# Redesigning a minibinder against a hemerythrin-like protein

The target is a bacterial hemerythrin-like domain-containing protein.

Target sequence: MPKSAREALEGEHERLRAAVSRLREALSGADGRSPEIAEALSRLADELFQHEASEAWRVLAGARFEGEHLSLRSLARDLRTVWDDPQAYPFPHAARLAMTLADGVSAHLDLEAAELLR

Starting binder: MSEFKSPDAALFIDYIRRMLEDNPDLIEFVRALSKKYLKDYEGTDDYKLLVKEVEEVLKEFSS

Backbone model:
């Protein structure tokens, strides 16, 4: 396997973990929707899309992680709908779904790193 | 819906069930996600029920 695919994946994981940390920090102690949380969600979704579009994980493992990527992208799309409709979805529900996305990305990164970056 | 004191725990159970119904190959991902989610509930009244419900979902979709 070429070192460059592994190195690219490591960089993607560092950016994704940073985006997860920023989202968790923005949600910590929050009691309402804010532009800061929305920005952190947008950054995480963008990094997740870039990771999914990357060839690094596919070069290393073919289709092995494709399902996880698609599921997390679906959750990110659902979350955007939830976040943009505060009358239908009170902040505690929206915040918990945002934390579920953070947990899901974190779990995905742990599995992918354990299999591909060991 | 299970009788959780936290209103979002039932939503989590429904979410992981739906995920596995759509793609059973995600079983190991769901285990890892559930492990992180459950850490937030350690020491709470809901923890035992949540662990049981997660295990029931995982068993349903185990090969």
């Amino acid at each position: 396997m070429p070192k460059s695919a592994r190195e690219a994946l490591e960089g993607e994981h560092e950016r994704l973990r940073a985006a997860v940390s920023r989202l968790r920090e923005a949600l910590s102690g929050a009691d309402g929707r804010s532009p800061e949380i929305a920005e952190a969600l947008s950054r995480l979704a963008d990094e997740l899309f870039q990771h999914e579009a990357s060839e690094a994980w596919r070069v290393l493992a073919g289709a092995r992680f494709e399902g996880e990527h698609l599921s997390l992208r679906s959750l990110a799309r659902d979350l955007r709908t939830v976040w943009d409709d505060p009358q239908a979805y009170p902040f505690p529900h929206a915040a918990r779904l945002a934390m579920t996305l953070a947990d899901g990305v974190s779990a995905h990164l742990d599995l992918e790193a354990a299999e591909l970056l060991r | 819906m299970s009788e959780f004191k936290s209103p979002d725990a039932a939503l989590f159970i429904d979410y992981i069930r739906r995920m596995l119904e759509d793609n059973p190959d995600l079983i190991e991902f769901v285990r890892a996600l559930s492990k992180k989610y459950l850490k937030d509930y350690e020491g709470t009244d809901d923890y035992k029920l949540l662990v049981k419900e997660v295990e029931e979902v995982l068993k349903e979709f185990s090969s």

Every structure and binding outcome described here is computed, not measured.

## K5V

The binder's Lys5 sits in a loop, with no steady target contact. Where does the valine variant stand against the starting design in predicted binding?

Far ahead, and it becomes the running best. Val5 makes no steady contact either, so local contacts don't explain the gain. Elsewhere, binder Tyr15, Arg18 and Phe29 pick up target Ser71, Ser74 and Ala107, respectively, perhaps through a shift in pose.

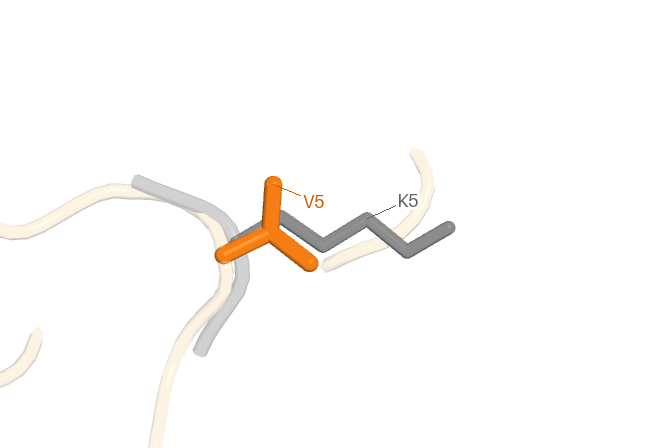
K5V, old side chain gray and new orange, with no target residue (blue in close-ups) near enough to draw. Here and below, any dashes link polar atoms that lie close in one sampled model; a bond that most other predictions lack is treated as absent in the text.

## L11V+F29Q

Leu11, in the binder's first helix, touches target Tyr89 and Leu97. Phe29, in its second, nestles among target Glu68, Leu72, Gly104, Ala107 and His108. Does predicted binding survive both swaps intact?

No, it weakens, and both are dropped. Val11 keeps the same partners, while Gln29 hydrogen-bonds to Glu68 but packs only against Ala107. Losing the ring's broad nonpolar contact is the likelier cause, though neither swap is tested alone.

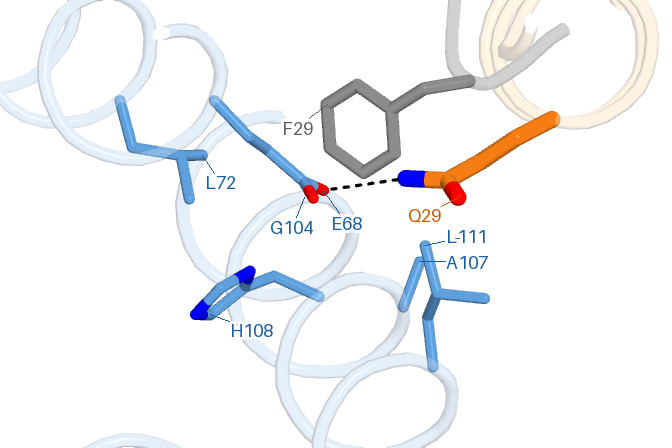
F29Q among target Glu68, Leu72, Ala107 and His108.

## S6Y+L26F

The binder's loop residue Ser6 grazes target His93, and its second-helix Leu26 rests on target Gly67 and Glu68. Are aromatic replacements predicted to strengthen or weaken binding?

To weaken it greatly, so the running best stays. No reliable bound arrangement emerges. One of the larger rings may fit poorly, but there are no contacts to confirm this.

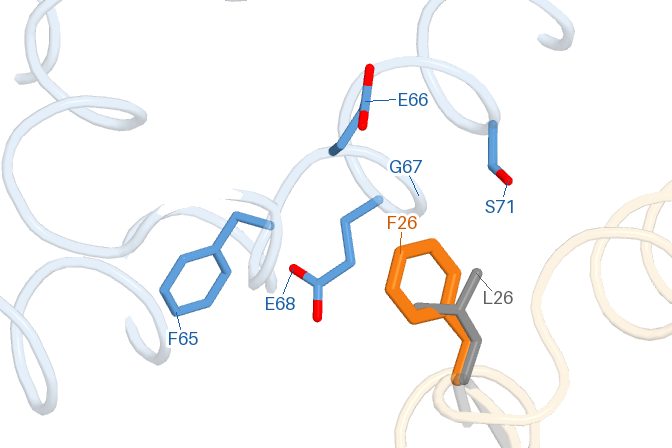
L26F overlaid on the earlier pose, near target Gly67, Glu68 and Ser71.

## L11M+Y41W

Binder Leu11 lies against target Tyr89 and Leu97, while Tyr41, in the binder's second helix, touches and hydrogen-bonds to target Arg96. Should this pair help, hurt or make no difference?

It helps predicted binding, and both swaps carry forward. Met11 shifts to target His93, and Trp41 leans on Arg96 without the hydrogen bond. Binder Phe29 also gains target Leu111, and binder Lys36 reaches target Ser106. A broad indole ring may suit arginine's flat charged group, although either swap could be responsible.

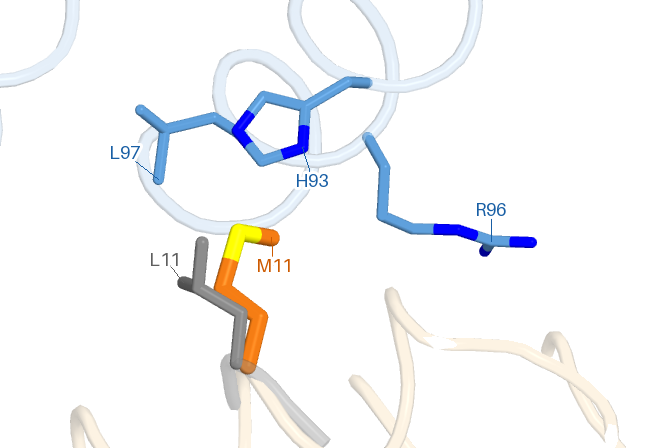
L11M near target His93, Arg96 and Leu97, with the old binder overlaid on the new pose.

## S6N+L33F

Binder Ser6 now has no lasting contact, and Leu33, in the binder's second helix, touches only target Asp103. Where do these swaps leave the variant relative to the running best?

Ahead in predicted binding, so both are kept. Asn6 merely brushes target Arg96, but Phe33 spreads across target Thr100, Asp103 and Gly104. Glycine's lack of a side chain leaves room for a flat ring, a plausible but unisolated source of the gain.

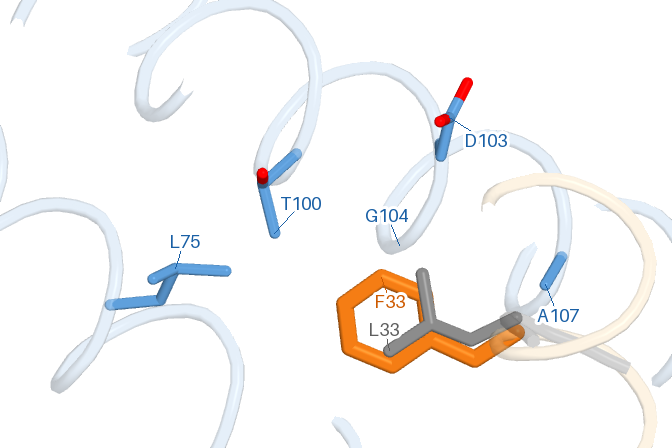
L33F beside target Thr100, Asp103 and Gly104.

## D8A

Asp8, in the binder's first helix, hydrogen-bonds to target His93 and forms a salt bridge with target Arg96. Does modelled binding hold up with alanine here?

Yes, it is about the same, and the running best stays. Ala8 sits against target His93, Arg96 and Leu97, and new hydrogen bonds appear elsewhere. Together these may offset the lost polar contacts.

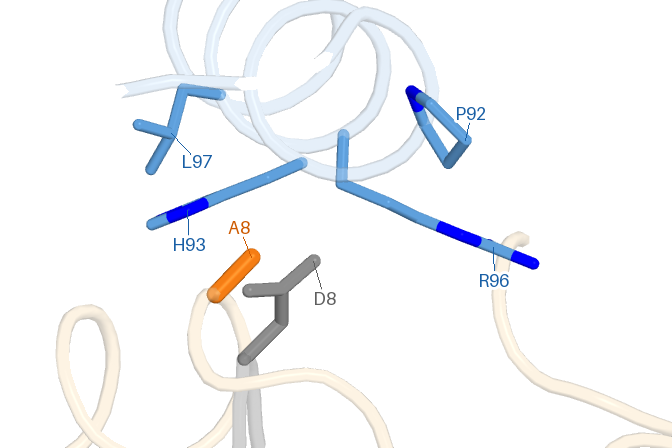
D8A beside target Pro92, His93, Arg96 and Leu97.

## D8A+F12I

Binder Asp8, the partner of target His93 and Arg96, again becomes alanine. A helical turn away, binder Phe12, which touches target Thr100, becomes isoleucine. Is binding expected to strengthen or weaken?

Neither: the prediction hardly moves, and the pair is set aside. Ala8 packs as it did alone, and Ile12 still reaches Thr100, suggesting that this contact needs no aromatic ring.

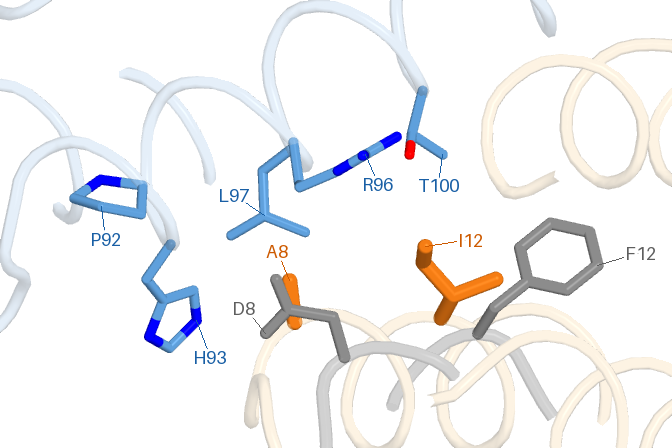
D8A+F12I with target His93, Arg96, Leu97 and Thr100.

## E28D+D40E

In the binder's second helix, Glu28 skims target Leu111, and Asp40 lies near the similarly charged target Asp103. How would you rate exchanging these acids: helpful, harmful or neutral?

Neutral in the prediction, so neither is kept. Asp28 still skims Leu111. Glu40 gains a salt bridge with target Arg24 but also presses against Asp103, so attraction and repulsion may cancel.

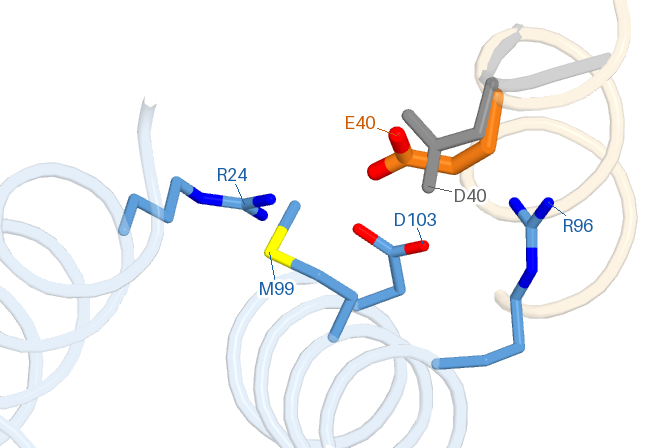
D40E among target Arg24, Arg96, Met99 and Asp103.

## A32V

Ala32, in the binder's second helix, touches target Leu111. How does a variant with the bulkier valine compare with the running best?

It is level in predicted binding, and alanine stays. Val32 adds target Ala107, but that extra nonpolar contact apparently counts for little.

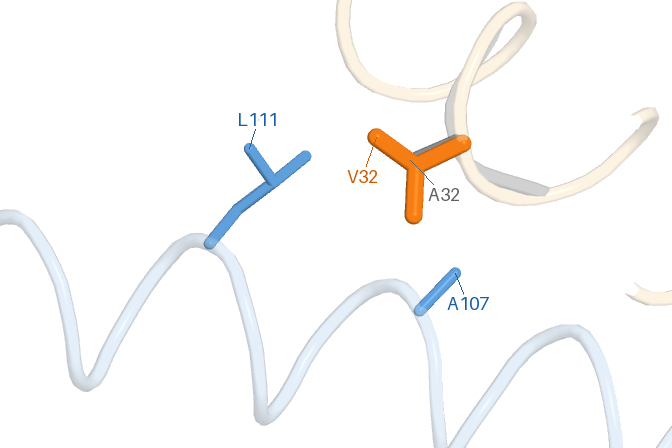
A32V next to target Ala107 and Leu111.

## M19K+F33A

The binder's first-helix Met19 touches target Ser71, and its Phe33 covers target Thr100, Asp103 and Gly104. Does predicted binding withstand both swaps?

No, it falls sharply, and the variant is discarded without a dependable placement on the target. Alanine probably leaves a gap where the ring sat, though the new charge on Lys19 could also contribute.

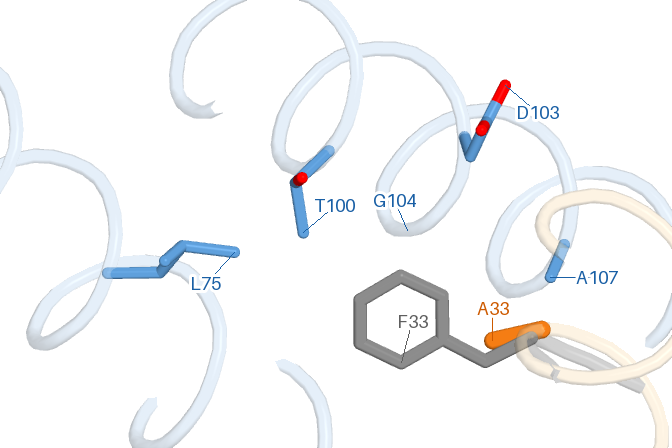
F33A overlaid on the earlier pose, near target Thr100, Asp103 and Gly104.

## N6P+F29H+F33Y

Binder Asn6 brushes target Arg96. Binder Phe29 contacts target Glu68, Leu72, Gly104, His108 and Leu111, with binder Phe33 alongside on target Thr100, Asp103 and Gly104. Should these swaps strengthen or weaken binding?

They are predicted to weaken it severely and are dropped. The binder's position becomes uncertain. Burying polar ring atoms may be costly, and proline may restrict the loop, but the effects cannot be separated.

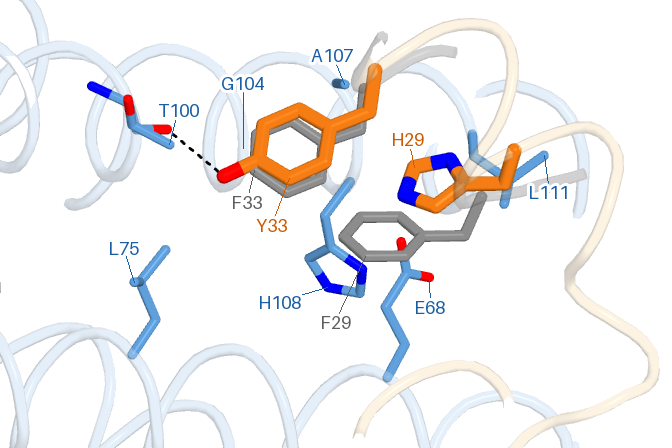
F29H+F33Y near target Glu68, Thr100, Gly104 and His108.

## Y15H

Tyr15, in the binder's first helix, rests on target Leu75 and hydrogen-bonds to target Asp78. Does histidine help, hurt or change little?

Predicted binding changes little, and the running best stays. His15 only grazes Leu75, the hydrogen bond disappears, and binder Met19 leaves target Ser71. These contacts therefore seem dispensable.

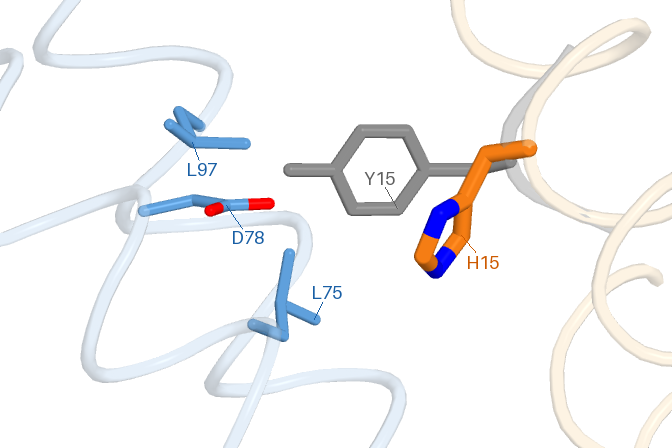
Y15H beside target Leu75, Asp78 and Leu97.

## P7I+Y15H+Y37V

In the binder's first helix, Pro7 has no steady partner and Tyr15 meets target Leu75 and Asp78. In its second, Tyr37 touches target Thr100. Where does this variant stand against the running best?

Ahead in predicted binding, and all three swaps carry forward. Ile7 has no steady contact, His15 grazes Leu75, and Val37 meets target Asp103. Binder Asp8 gains packing with target His93, and a backbone hydrogen bond joins binder Asp40 to target Arg96. Since Y15H alone is neutral, the gain probably involves P7I or Y37V, perhaps by changing how the helices settle.

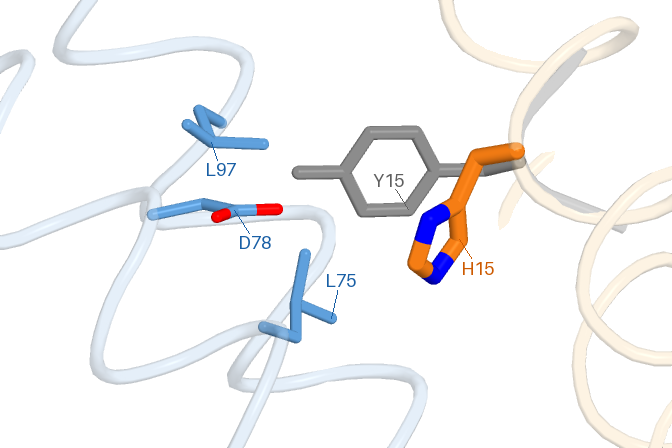
Y15H within the combined variant, with target Leu75, Asp78 and Leu97.

## F33M

Binder Phe33 spans target Thr100, Asp103 and Gly104. Does computed binding survive a swap to methionine?

Yes, essentially intact, though phenylalanine stays. Met33 keeps only Gly104, while binder Val37 picks up Thr100. A sizeable nonpolar side chain seems sufficient here, even without a ring.

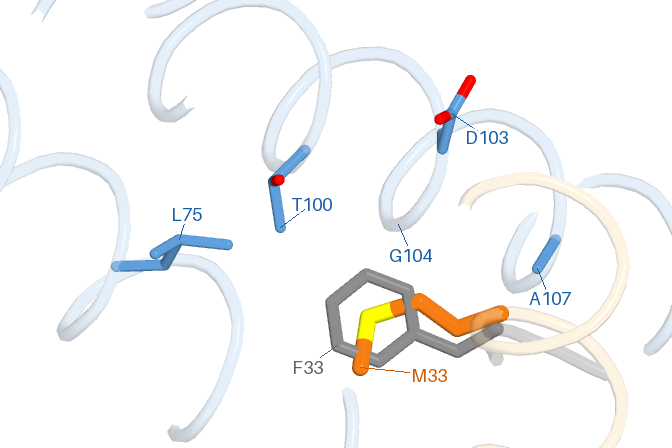
F33M beside target Thr100, Asp103 and Gly104.

## D8A+F33N

Binder Asp8 contacts target His93 and Arg96, and binder Phe33 covers the patch around target Gly104. Are alanine and asparagine predicted to strengthen or weaken binding?

To weaken it greatly, leaving no trustworthy complex, so both are rejected. D8A is neutral in an earlier design, which points to Asn33, probably too small and polar for this patch.

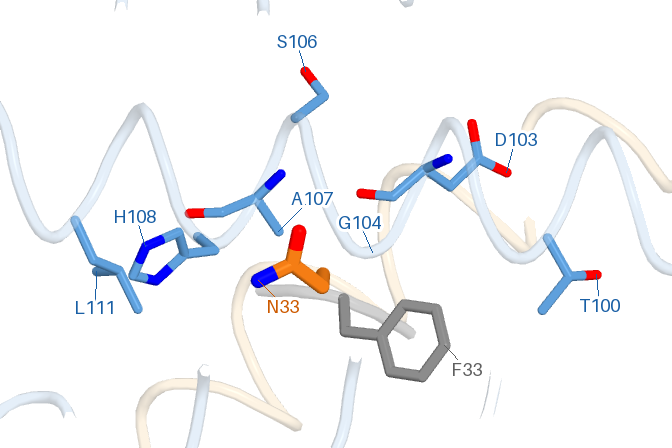
F33N overlaid on the earlier pose, near target Thr100, Asp103, Gly104 and Ala107.

## F29M+F33Y

Binder Phe29 bridges the target helices bearing Leu72 and His108, while binder Phe33 rests on target Thr100, Asp103 and Gly104. Would you rate this pair helpful, harmful or neutral?

Very harmful to predicted binding, and the running best stays. The variant cannot be placed reliably. Methionine may fill the first site poorly, or tyrosine's hydroxyl may not suit the second; neither is tested alone.

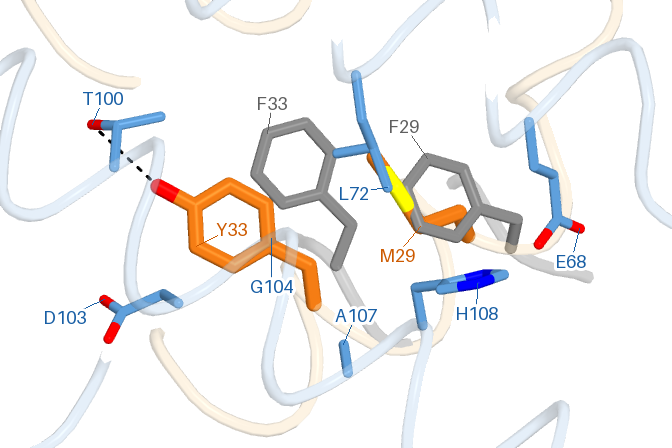
F29M+F33Y among target Glu68, Leu72, Thr100, Gly104 and His108.

## What this target wants from a binder

The overall best design carries K5V+S6N+P7I+L11M+Y15H+L33F+Y37V+Y41W and is predicted to bind far better than the start.

Final binder: MSEFVNIDAAMFIDHIRRMLEDNPDLIEFVRAFSKKVLKDWEGTDDYKLLVKEVEEVLKEFSS

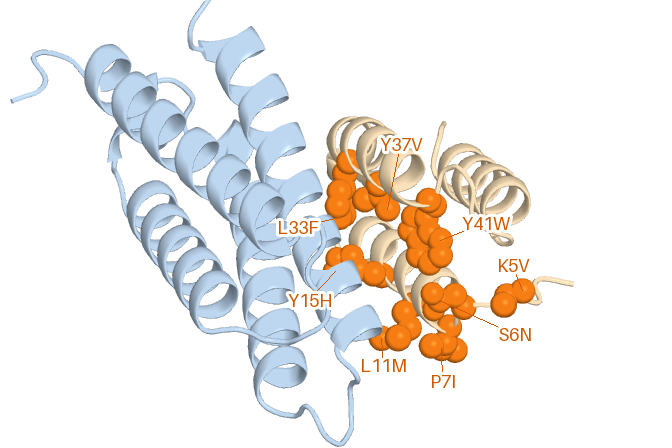
The final complex, with the target pale blue, the binder pale orange and changed side chains as orange spheres.

The predictions favor large nonpolar side chains around target Gly104. At binder position 29 they favor phenylalanine, which also reaches target Glu68, Leu72, Ala107, His108 and Leu111. At position 33, phenylalanine and methionine do about equally well.

Around this core, binder Leu26 covers target Gly67 and Glu68, binder Val37 touches target Asp103, and binder Lys36 forms a salt bridge with target Asp110. The binder's Asp8, Met11, Asp40 and Trp41 hold the region around target His93 and Arg96. Binder positions 8, 12, 15, 28, 32 and 40 tolerate the swaps tried, and valine is strongly favored over lysine at position 5 despite making no steady contact.

The predictions disfavor small or polar residues at binder position 33, replacing Phe29, and adding aromatic bulk at positions 6 and 26 together. Each warning comes from combined swaps, so blame on any single residue remains an inference.